# Reading a nanobody interface on a CAP domain

The surface this nanobody covers is a patchwork of loops, short stretches of strand and the side of a helix, with aromatic rings lying among charged side chains. It belongs to the target, a CAP domain-containing protein from Pseudomonadota.

Target sequence: MSANVSWVLLLLVGALLQPAQADLPATSRPTAIEQRVLELVNEARSRGQRCGREHFPAADPLSLARPLRSAADAHARDMARRSYFEHRAMDGSQPKDRVLRAGYRPRLTGENIAFGPESAEEVVAGWLESPGHCANLMDQRFIDMGVAVALGRQRGHFYWVQVLGAPLR

Starting nanobody: QVQLQESGGGLVEAGGSLRLSCLGSGLTSSLLLMGWFRQAPGKEREFVASIFTSTGDTNYADSVKGRFTISRDNAKNTVYLQMSSLKPEDTAVYYCAGVRRFRPQVWGQGTQVTVSS

In silico complex, binder last:
Amino acid sequence: MSANVSWVLLLLVGALLQPAQADLPATSRPTAIEQRVLELVNEARSRGQRCGREHFPAADPLSLARPLRSAADAHARDMARRSYFEHRAMDGSQPKDRVLRAGYRPRLTGENIAFGPESAEEVVAGWLESPGHCANLMDQRFIDMGVAVALGRQRGHFYWVQVLGAPLR
Amino acid sequence: QVQLQESGGGLVEAGGSLRLSCLGSGLTSSLLLMGWFRQAPGKEREFVASIFTSTGDTNYADSVKGRFTISRDNAKNTVYLQMSSLKPEDTAVYYCAGVRRFRPQVWGQGTQVTVSS
Repeated sequence: MSANVSWVLLLLVGALLQPAQADLPATSRPTAIEQRVLELVNEARSRGQRCGREHFPAADPLSLARPLRSAADAHARDMARRSYFEHRAMDGSQPKDRVLRAGYRPRLTGENIAFGPESAEEVVAGWLESPGHCANLMDQRFIDMGVAVALGRQRGHFYWVQVLGAPLR
Repeated sequence: QVQLQESGGGLVEAGGSLRLSCLGSGLTSSLLLMGWFRQAPGKEREFVASIFTSTGDTNYADSVKGRFTISRDNAKNTVYLQMSSLKPEDTAVYYCAGVRRFRPQVWGQGTQVTVSS
């Protein structure tokens, strides 16, 4: 940055030669929501959790992976646009297919989905209360996650997708 | 808890019509989206149509657009699939599905539709 950006005047000239495609507004991204979901999930992973009748020990914190968010976003948008709610997408793809398509090479893939929650707190609490989703959150084998939310046709019709992964290496 | 029960399946000649019903019982107010899927022998279950319970907005698979109509009677907690211009390719078990918060879709038991040529 510093040495390259000491060419700020050159970047300004470059901006005149490269239309605003290089400077999309960061405030329109769902970054705050994704970071908040990560925080809440990692709080849960830092302690033992009861998922239904099973106890899961603490697990290491997850990291965000951009390809996993891209896979999550594509599925959330597809469910919202086509008015369905399933792990298997209308093009036949399963979570692993979408993860591979987004450029992540998984050894392991997991997916949690939700319809309706209006906040990171609400969605994570809901997943923790569901034994299958809770087990995904607490699975110590996962290293990375991504999450996205898409708005359906009506207020309150939010489609959440969390994708979990462990890289091949 | 929510339970879904389909009815109205049967044998019909190609070009004919049939109306399927899906009755919801239990906590039906928790159903935010309802729809129909179908599964032909040896094939995977596929989306047919859906309707939002609050707005009535509908969506259809391309293969059924213009031939099938989904509708809802809120007072009876019932969703209908009106099928017309039926083809042998529409032969399948038809499943009603409903969406609640935080959970995968709730499924009915299915009803057989057979379209003879």

All structures and changes in binding described here come from computation, with nothing measured at the bench. Residues are numbered sequentially along each chain, without an antibody numbering scheme.

At the outset, the binder's CDR3 loop lies against the target's Phe85, Phe115 and the helix carrying Glu122, while CDR2 reaches Ser83, Gln154 and His157. Each design is built on the current lead, the best so far, beginning with the starting nanobody.

## 1. R101P and Q105R

Bearing R101P and Q105R, the binder is predicted to bind less strongly than the current lead. In CDR3, Arg101 forms a salt bridge with the target's Glu122, and Gln105 hydrogen-bonds to the target's Glu86. Proline removes the charge and constrains the backbone, while arginine lengthens position 105. Either could be responsible, and the variant has no reliable placement to inspect.

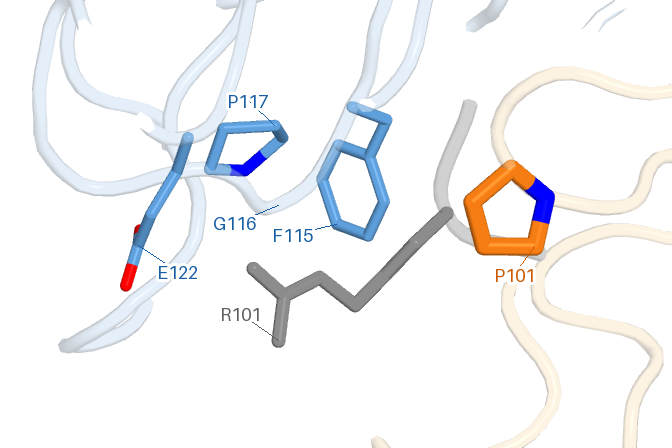
R101P beside the target's Phe115, Pro117 and Glu122, with the old side chain gray, the new one orange and target residues blue. In every panel, a dashed line is a polar contact in that particular model; the text follows the consensus of the predictions, so the two can differ.

## 2. T55V and R101L

The T55V and R101L variant is expected to associate less readily than the current lead. Valine removes the hydroxyl from CDR2's Thr55, which rests against the target's Gln154, and leucine cannot replace Arg101's salt bridge. Both put hydrocarbon near polar groups, a possible cost, though the new contacts are uncertain.

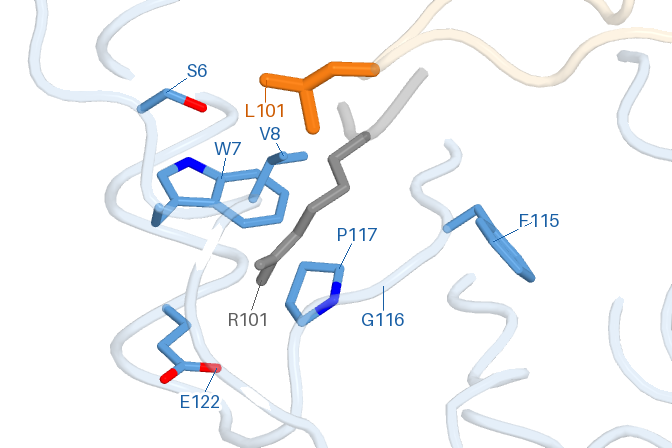
R101L with the target's Phe115, Gly116, Pro117 and Glu122.

## 3. L32F and N59Q

With L32F and N59Q, predicted binding falls short of the current lead's. CDR1's Leu32 touches the target's Phe115, and CDR2's Asn59 touches the target's Arg82. Both replacements are larger, so crowding is plausible, but no dependable pose emerges to show it.

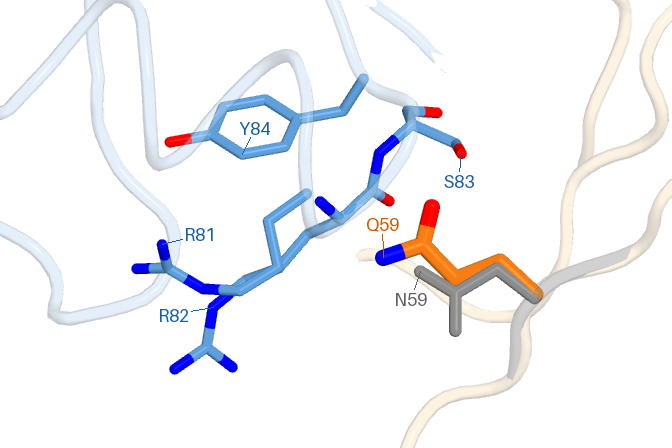
N59Q, laid onto the earlier design's pose, near the target's Arg82 and Ser83.

## 4. F52Q and R101Y

Next to the current lead, the F52Q and R101Y variant is predicted to bind about equally well. CDR2's Phe52 packs against the target's Ser83, Phe115 and His157, whereas glutamine only grazes Gln154 and His157.

Tyr101 gives up the salt bridge but lies along the target's Gly116 and Pro117 and makes a backbone hydrogen bond with Phe115. The binder's Leu33 also gains contact with Phe115 and His157, and its Glu44 pairs with the target's Arg82. Gains may offset losses, and the starting nanobody stays the lead.

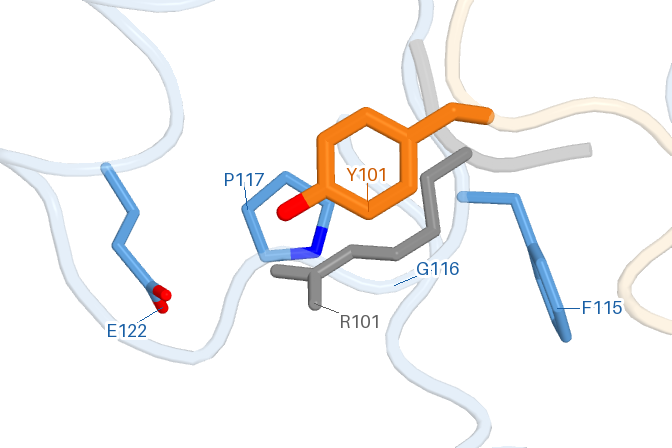
R101Y beside the target's Phe115, Gly116, Pro117 and Glu122.

## 5. T55D and F102R

Carrying T55D and F102R, the binder is modelled as binding less strongly than the current lead. CDR3's Phe102 sits against the target's Pro117, Glu122, Val123 and Gly126. Arginine brings a charge into this largely nonpolar site, and Asp55 adds another where threonine met the target's Gln154. Either may be unwelcome; the complex is too uncertain to say which.

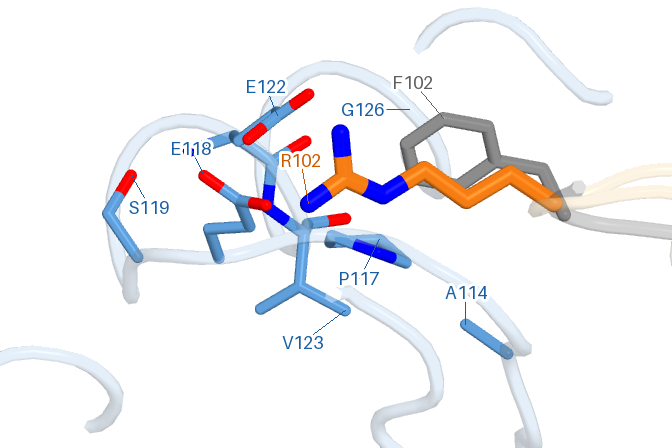
F102R, laid onto the earlier design's pose, near the target's Pro117, Glu122, Val123 and Gly126.

## 6. R101K and R103E

The R101K and R103E variant is predicted to associate far more readily, and becomes the current lead. Lys101 keeps the salt bridge to the target's Glu122, packs against Pro117 in place of Gly116, and adds a backbone hydrogen bond with Phe115. Its CDR3 neighbour Glu103, like the arginine before it, only brushes the target.

Elsewhere, the binder's Leu33, Phe37 and Glu44 gain contacts with the target's Phe115, Ser83 and Arg82, respectively, while Phe102 leaves Val123. This suggests that the whole binder settles differently, though neither change can be credited alone.

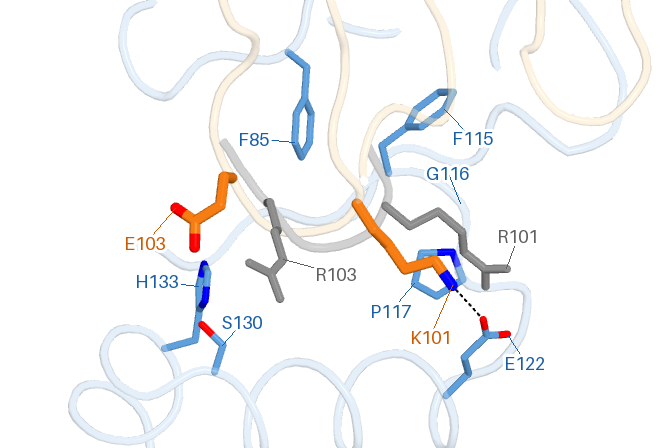
R101K and R103E with the target's Phe85, Phe115, Pro117, Glu122 and His133.

## 7. K101V and Q105F

With K101V and Q105F, computed binding drops far below the current lead's. Valine cannot reproduce Lys101's salt bridge. Gln105 now lies along the target's Tyr84, Phe85 and Glu86, hydrogen-bonding to the Phe85 backbone through both its own backbone and its side chain. Phenylalanine cannot make that side-chain bond. Both losses may matter, and the binder finds no convincing position.

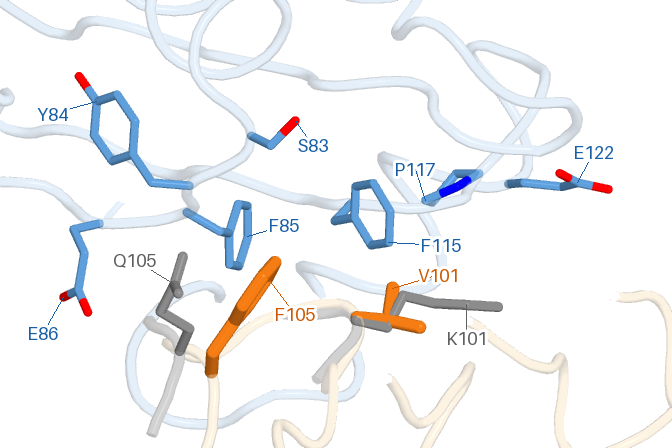
K101V and Q105F with the target's Tyr84, Phe85, Glu86, Phe115 and Glu122.

## 8. K101I and F102Q

Next to the current lead, the K101I and F102Q variant is predicted to bind far worse. In the lead, Phe102 nestles among the target's Ala114, Pro117, Gly126 and Trp127, and its backbone hydrogen-bonds to His133. Glutamine probably suits this pocket poorly, but isoleucine also removes Lys101's charge, and no trustworthy pose separates the effects.

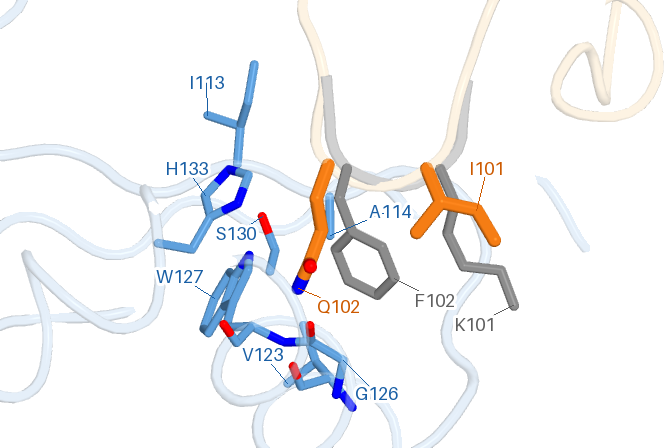
F102Q from the K101I and F102Q variant, laid onto the earlier design's pose, near the target's Ala114, Trp127 and His133.

## 9. R100V

Bearing R100V alone, the binder is expected to bind far less strongly than the current lead. Arg100 only skims the target's Phe85 and Phe115, so direct contacts explain little. Yet with valine, the binder's Leu33, Phe37 and Pro104 lose their respective contacts with the target's Phe115, Ser83 and Glu86. Arg100 may support the shape of CDR3, a reminder that light contact does not make a residue dispensable.

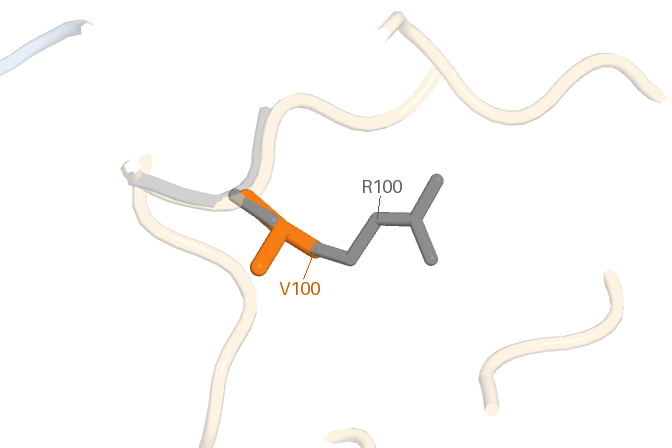
R100V, with no target residue close enough to be drawn.

## 10. L33Y

The L33Y variant is predicted to associate less readily than the current lead. CDR1's Leu33 packs against the target's Phe115 and His157. Tyrosine keeps Phe115 and adds a hydrogen bond to the target's Tyr159, but loses His157. The new bond apparently does not repay the loss of leucine's compact fit.

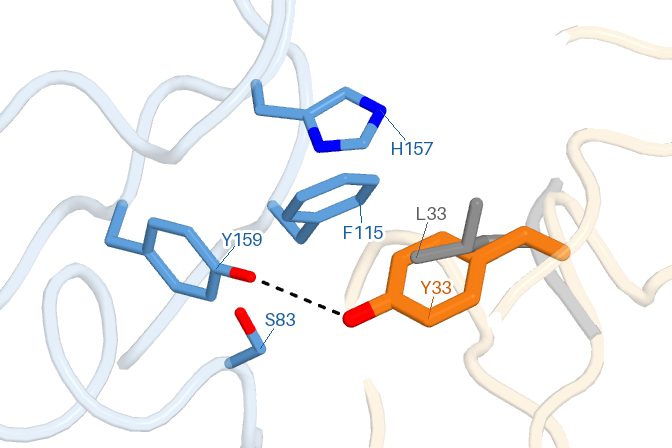
L33Y among the target's Ser83, Phe115, His157 and Tyr159.

## 11. T28V and F52W

With T28V and F52W, predicted binding surpasses the current lead's, and this design takes its place. Trp52 retains phenylalanine's contacts with the target's Phe115 and His157 and extends to Gly156. Glycine has no side chain, so a broad ring can lie close against it. CDR1 position 28 makes no lasting target contact before or after. Tryptophan is therefore the likelier contributor, although it is not tested alone.

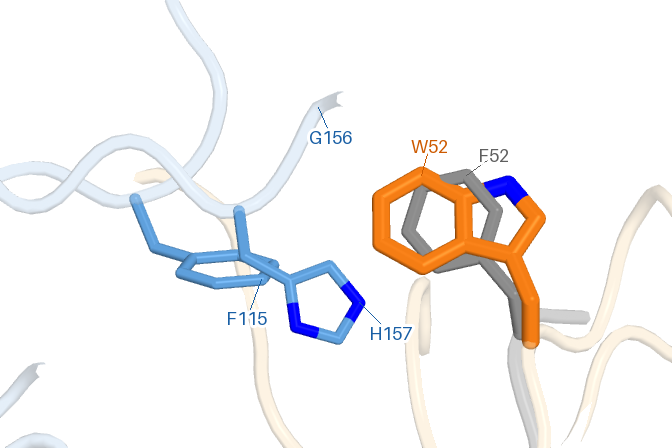
F52W against the target's Phe115, Gly156 and His157.

## 12. L32E and F102I

Next to the current lead, the L32E and F102I variant is computed to bind far worse. Glutamate puts a charge where Leu32 touches the target's Phe115. Isoleucine keeps position 102 hydrophobic but lacks the flat ring that rests against the target's Pro117 and Trp127. Either mismatch could explain why no clear binding pose appears.

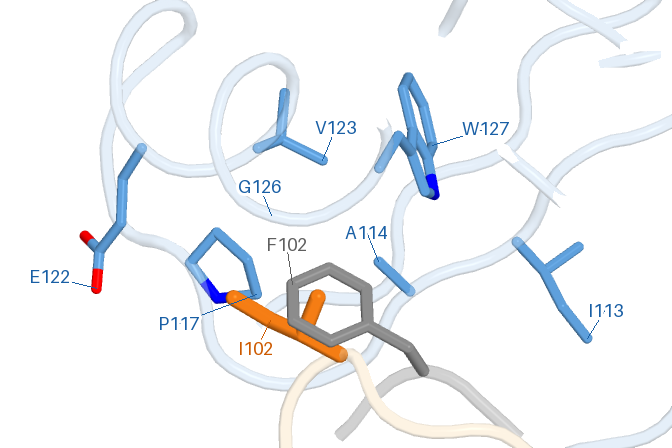
F102I among the target's Ala114, Pro117, Gly126 and Trp127.

## 13. L33Y and Q105Y

Carrying L33Y and Q105Y, the binder is predicted to bind far less strongly than the current lead, and its placement is uncertain. L33Y was already unfavourable alone. Q105Y additionally replaces the amide that bonds to the backbone of the target's Phe85, and may deepen the loss.

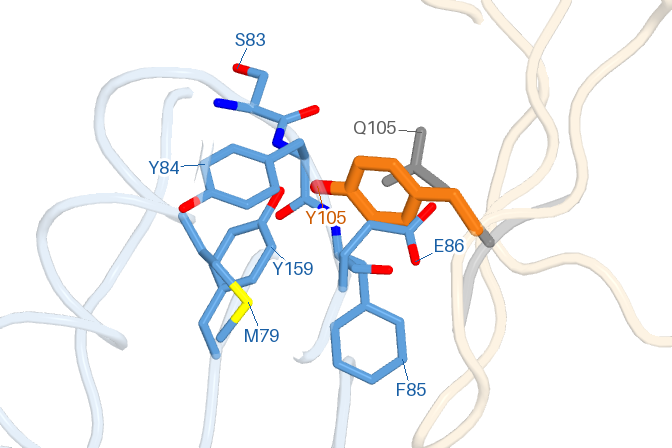
Q105Y, laid onto the earlier design's pose, beside the target's Tyr84, Phe85 and Glu86.

## 14. Q105Y

The variant with only Q105Y is expected to associate far less readily than the current lead, again without a reliable pose. This change is thus enough by itself to cause a large predicted loss. Glutamine's slim amide probably meets the backbone of the target's Phe85 in a way that a ring cannot. Arginine and phenylalanine here also appeared in designs that fared worse.

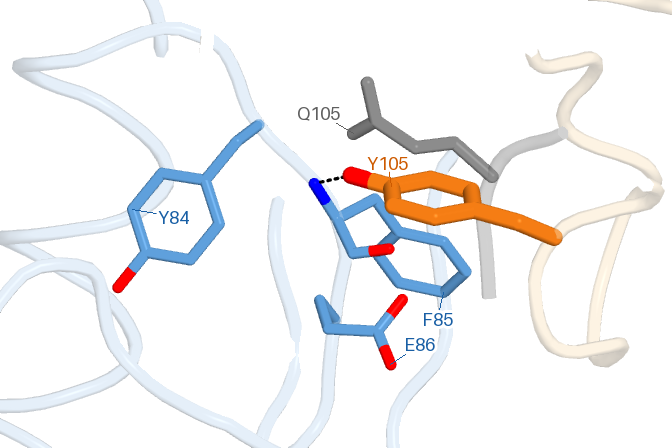
Q105Y with the target's Tyr84, Phe85 and Glu86.

## 15. V99T

With V99T, modelled binding exceeds the current lead's, and the change is carried forward. Threonine has nearly valine's shape and sits against the same target rings, Phe85 and Phe115, at the base of CDR3. Meanwhile, the binder's Leu32, Phe37 and Thr58 lose their respective contacts with the target's Phe115, Tyr84 and Gln154. The contacts do not explain the gain, though the hydroxyl might help the loop hold its shape.

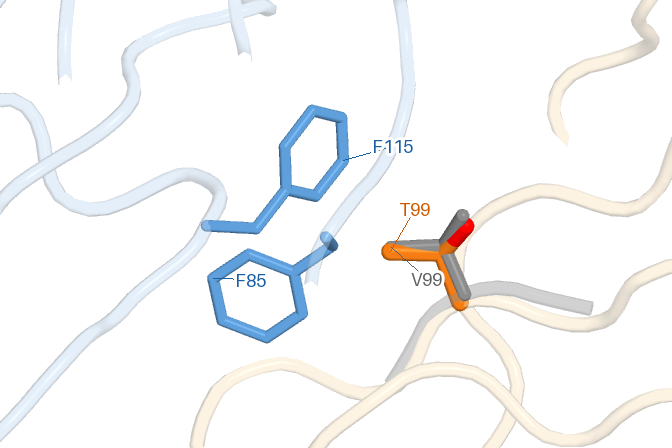
V99T beside the target's Phe85 and Phe115.

## 16. D57N

Next to the current lead, the D57N variant is predicted to bind worse and is not kept. This CDR2 residue only grazes the target's Gln154 in either form. The contacts lost with V99T return, so a larger set of contacts need not mean a better design. The lost negative charge may matter, but the contacts offer no clear reason.

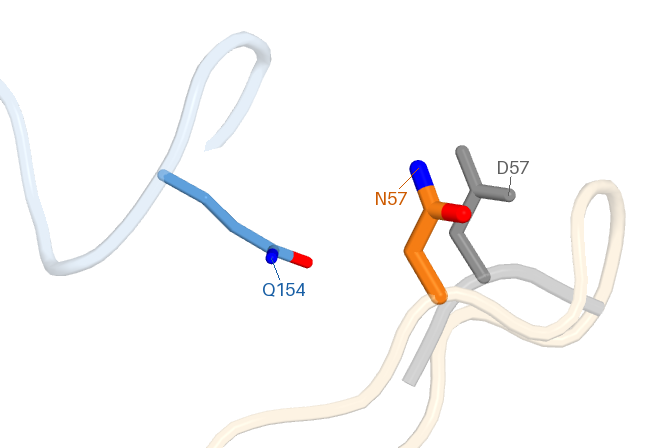
D57N near the target's Gln154.

## What this target wants from a binder

The best design overall is design 15, carrying T28V, F52W, V99T, R101K and R103E. Its interface is confidently modelled, and it is predicted to bind far better than the starting nanobody.

Final nanobody: QVQLQESGGGLVEAGGSLRLSCLGSGLVSSLLLMGWFRQAPGKEREFVASIWTSTGDTNYADSVKGRFTISRDNAKNTVYLQMSSLKPEDTAVYYCAGTRKFEPQVWGQGTQVTVSS

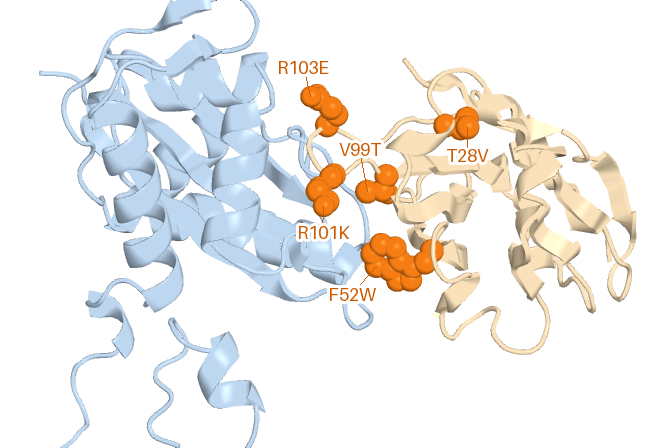
The whole final complex, with the target pale blue, the binder pale orange and side chains that differ from the start as orange spheres.

The predictions favor a binder that gathers around the target's Phe115, with compact leucine at 33, a broad aromatic ring at 52 and threonine at 99. Further along CDR3, they favor lysine at 101, reaching the target's Glu122, and phenylalanine at 102, between the target's Pro117 and Trp127. Evidence for 52, 101 and 102 comes from paired changes, and the tie involving Tyr101 suggests that the salt bridge is not always essential.

Single changes support keeping Gln105, which bonds to the target's Phe85 backbone, along with Arg100 and Asp57 despite their light contact. The binder's framework also takes part: Phe37 and Phe47 rest on the target's Ser83, Glu44 pairs with Arg82, and Trp107 hydrogen-bonds to Glu86.

The predictions argue against tyrosine at binder positions 33 or 105, valine at 100 and asparagine at 57. More tentatively, they favor avoiding proline or branched hydrocarbon side chains at 101 and keeping the ring at 102.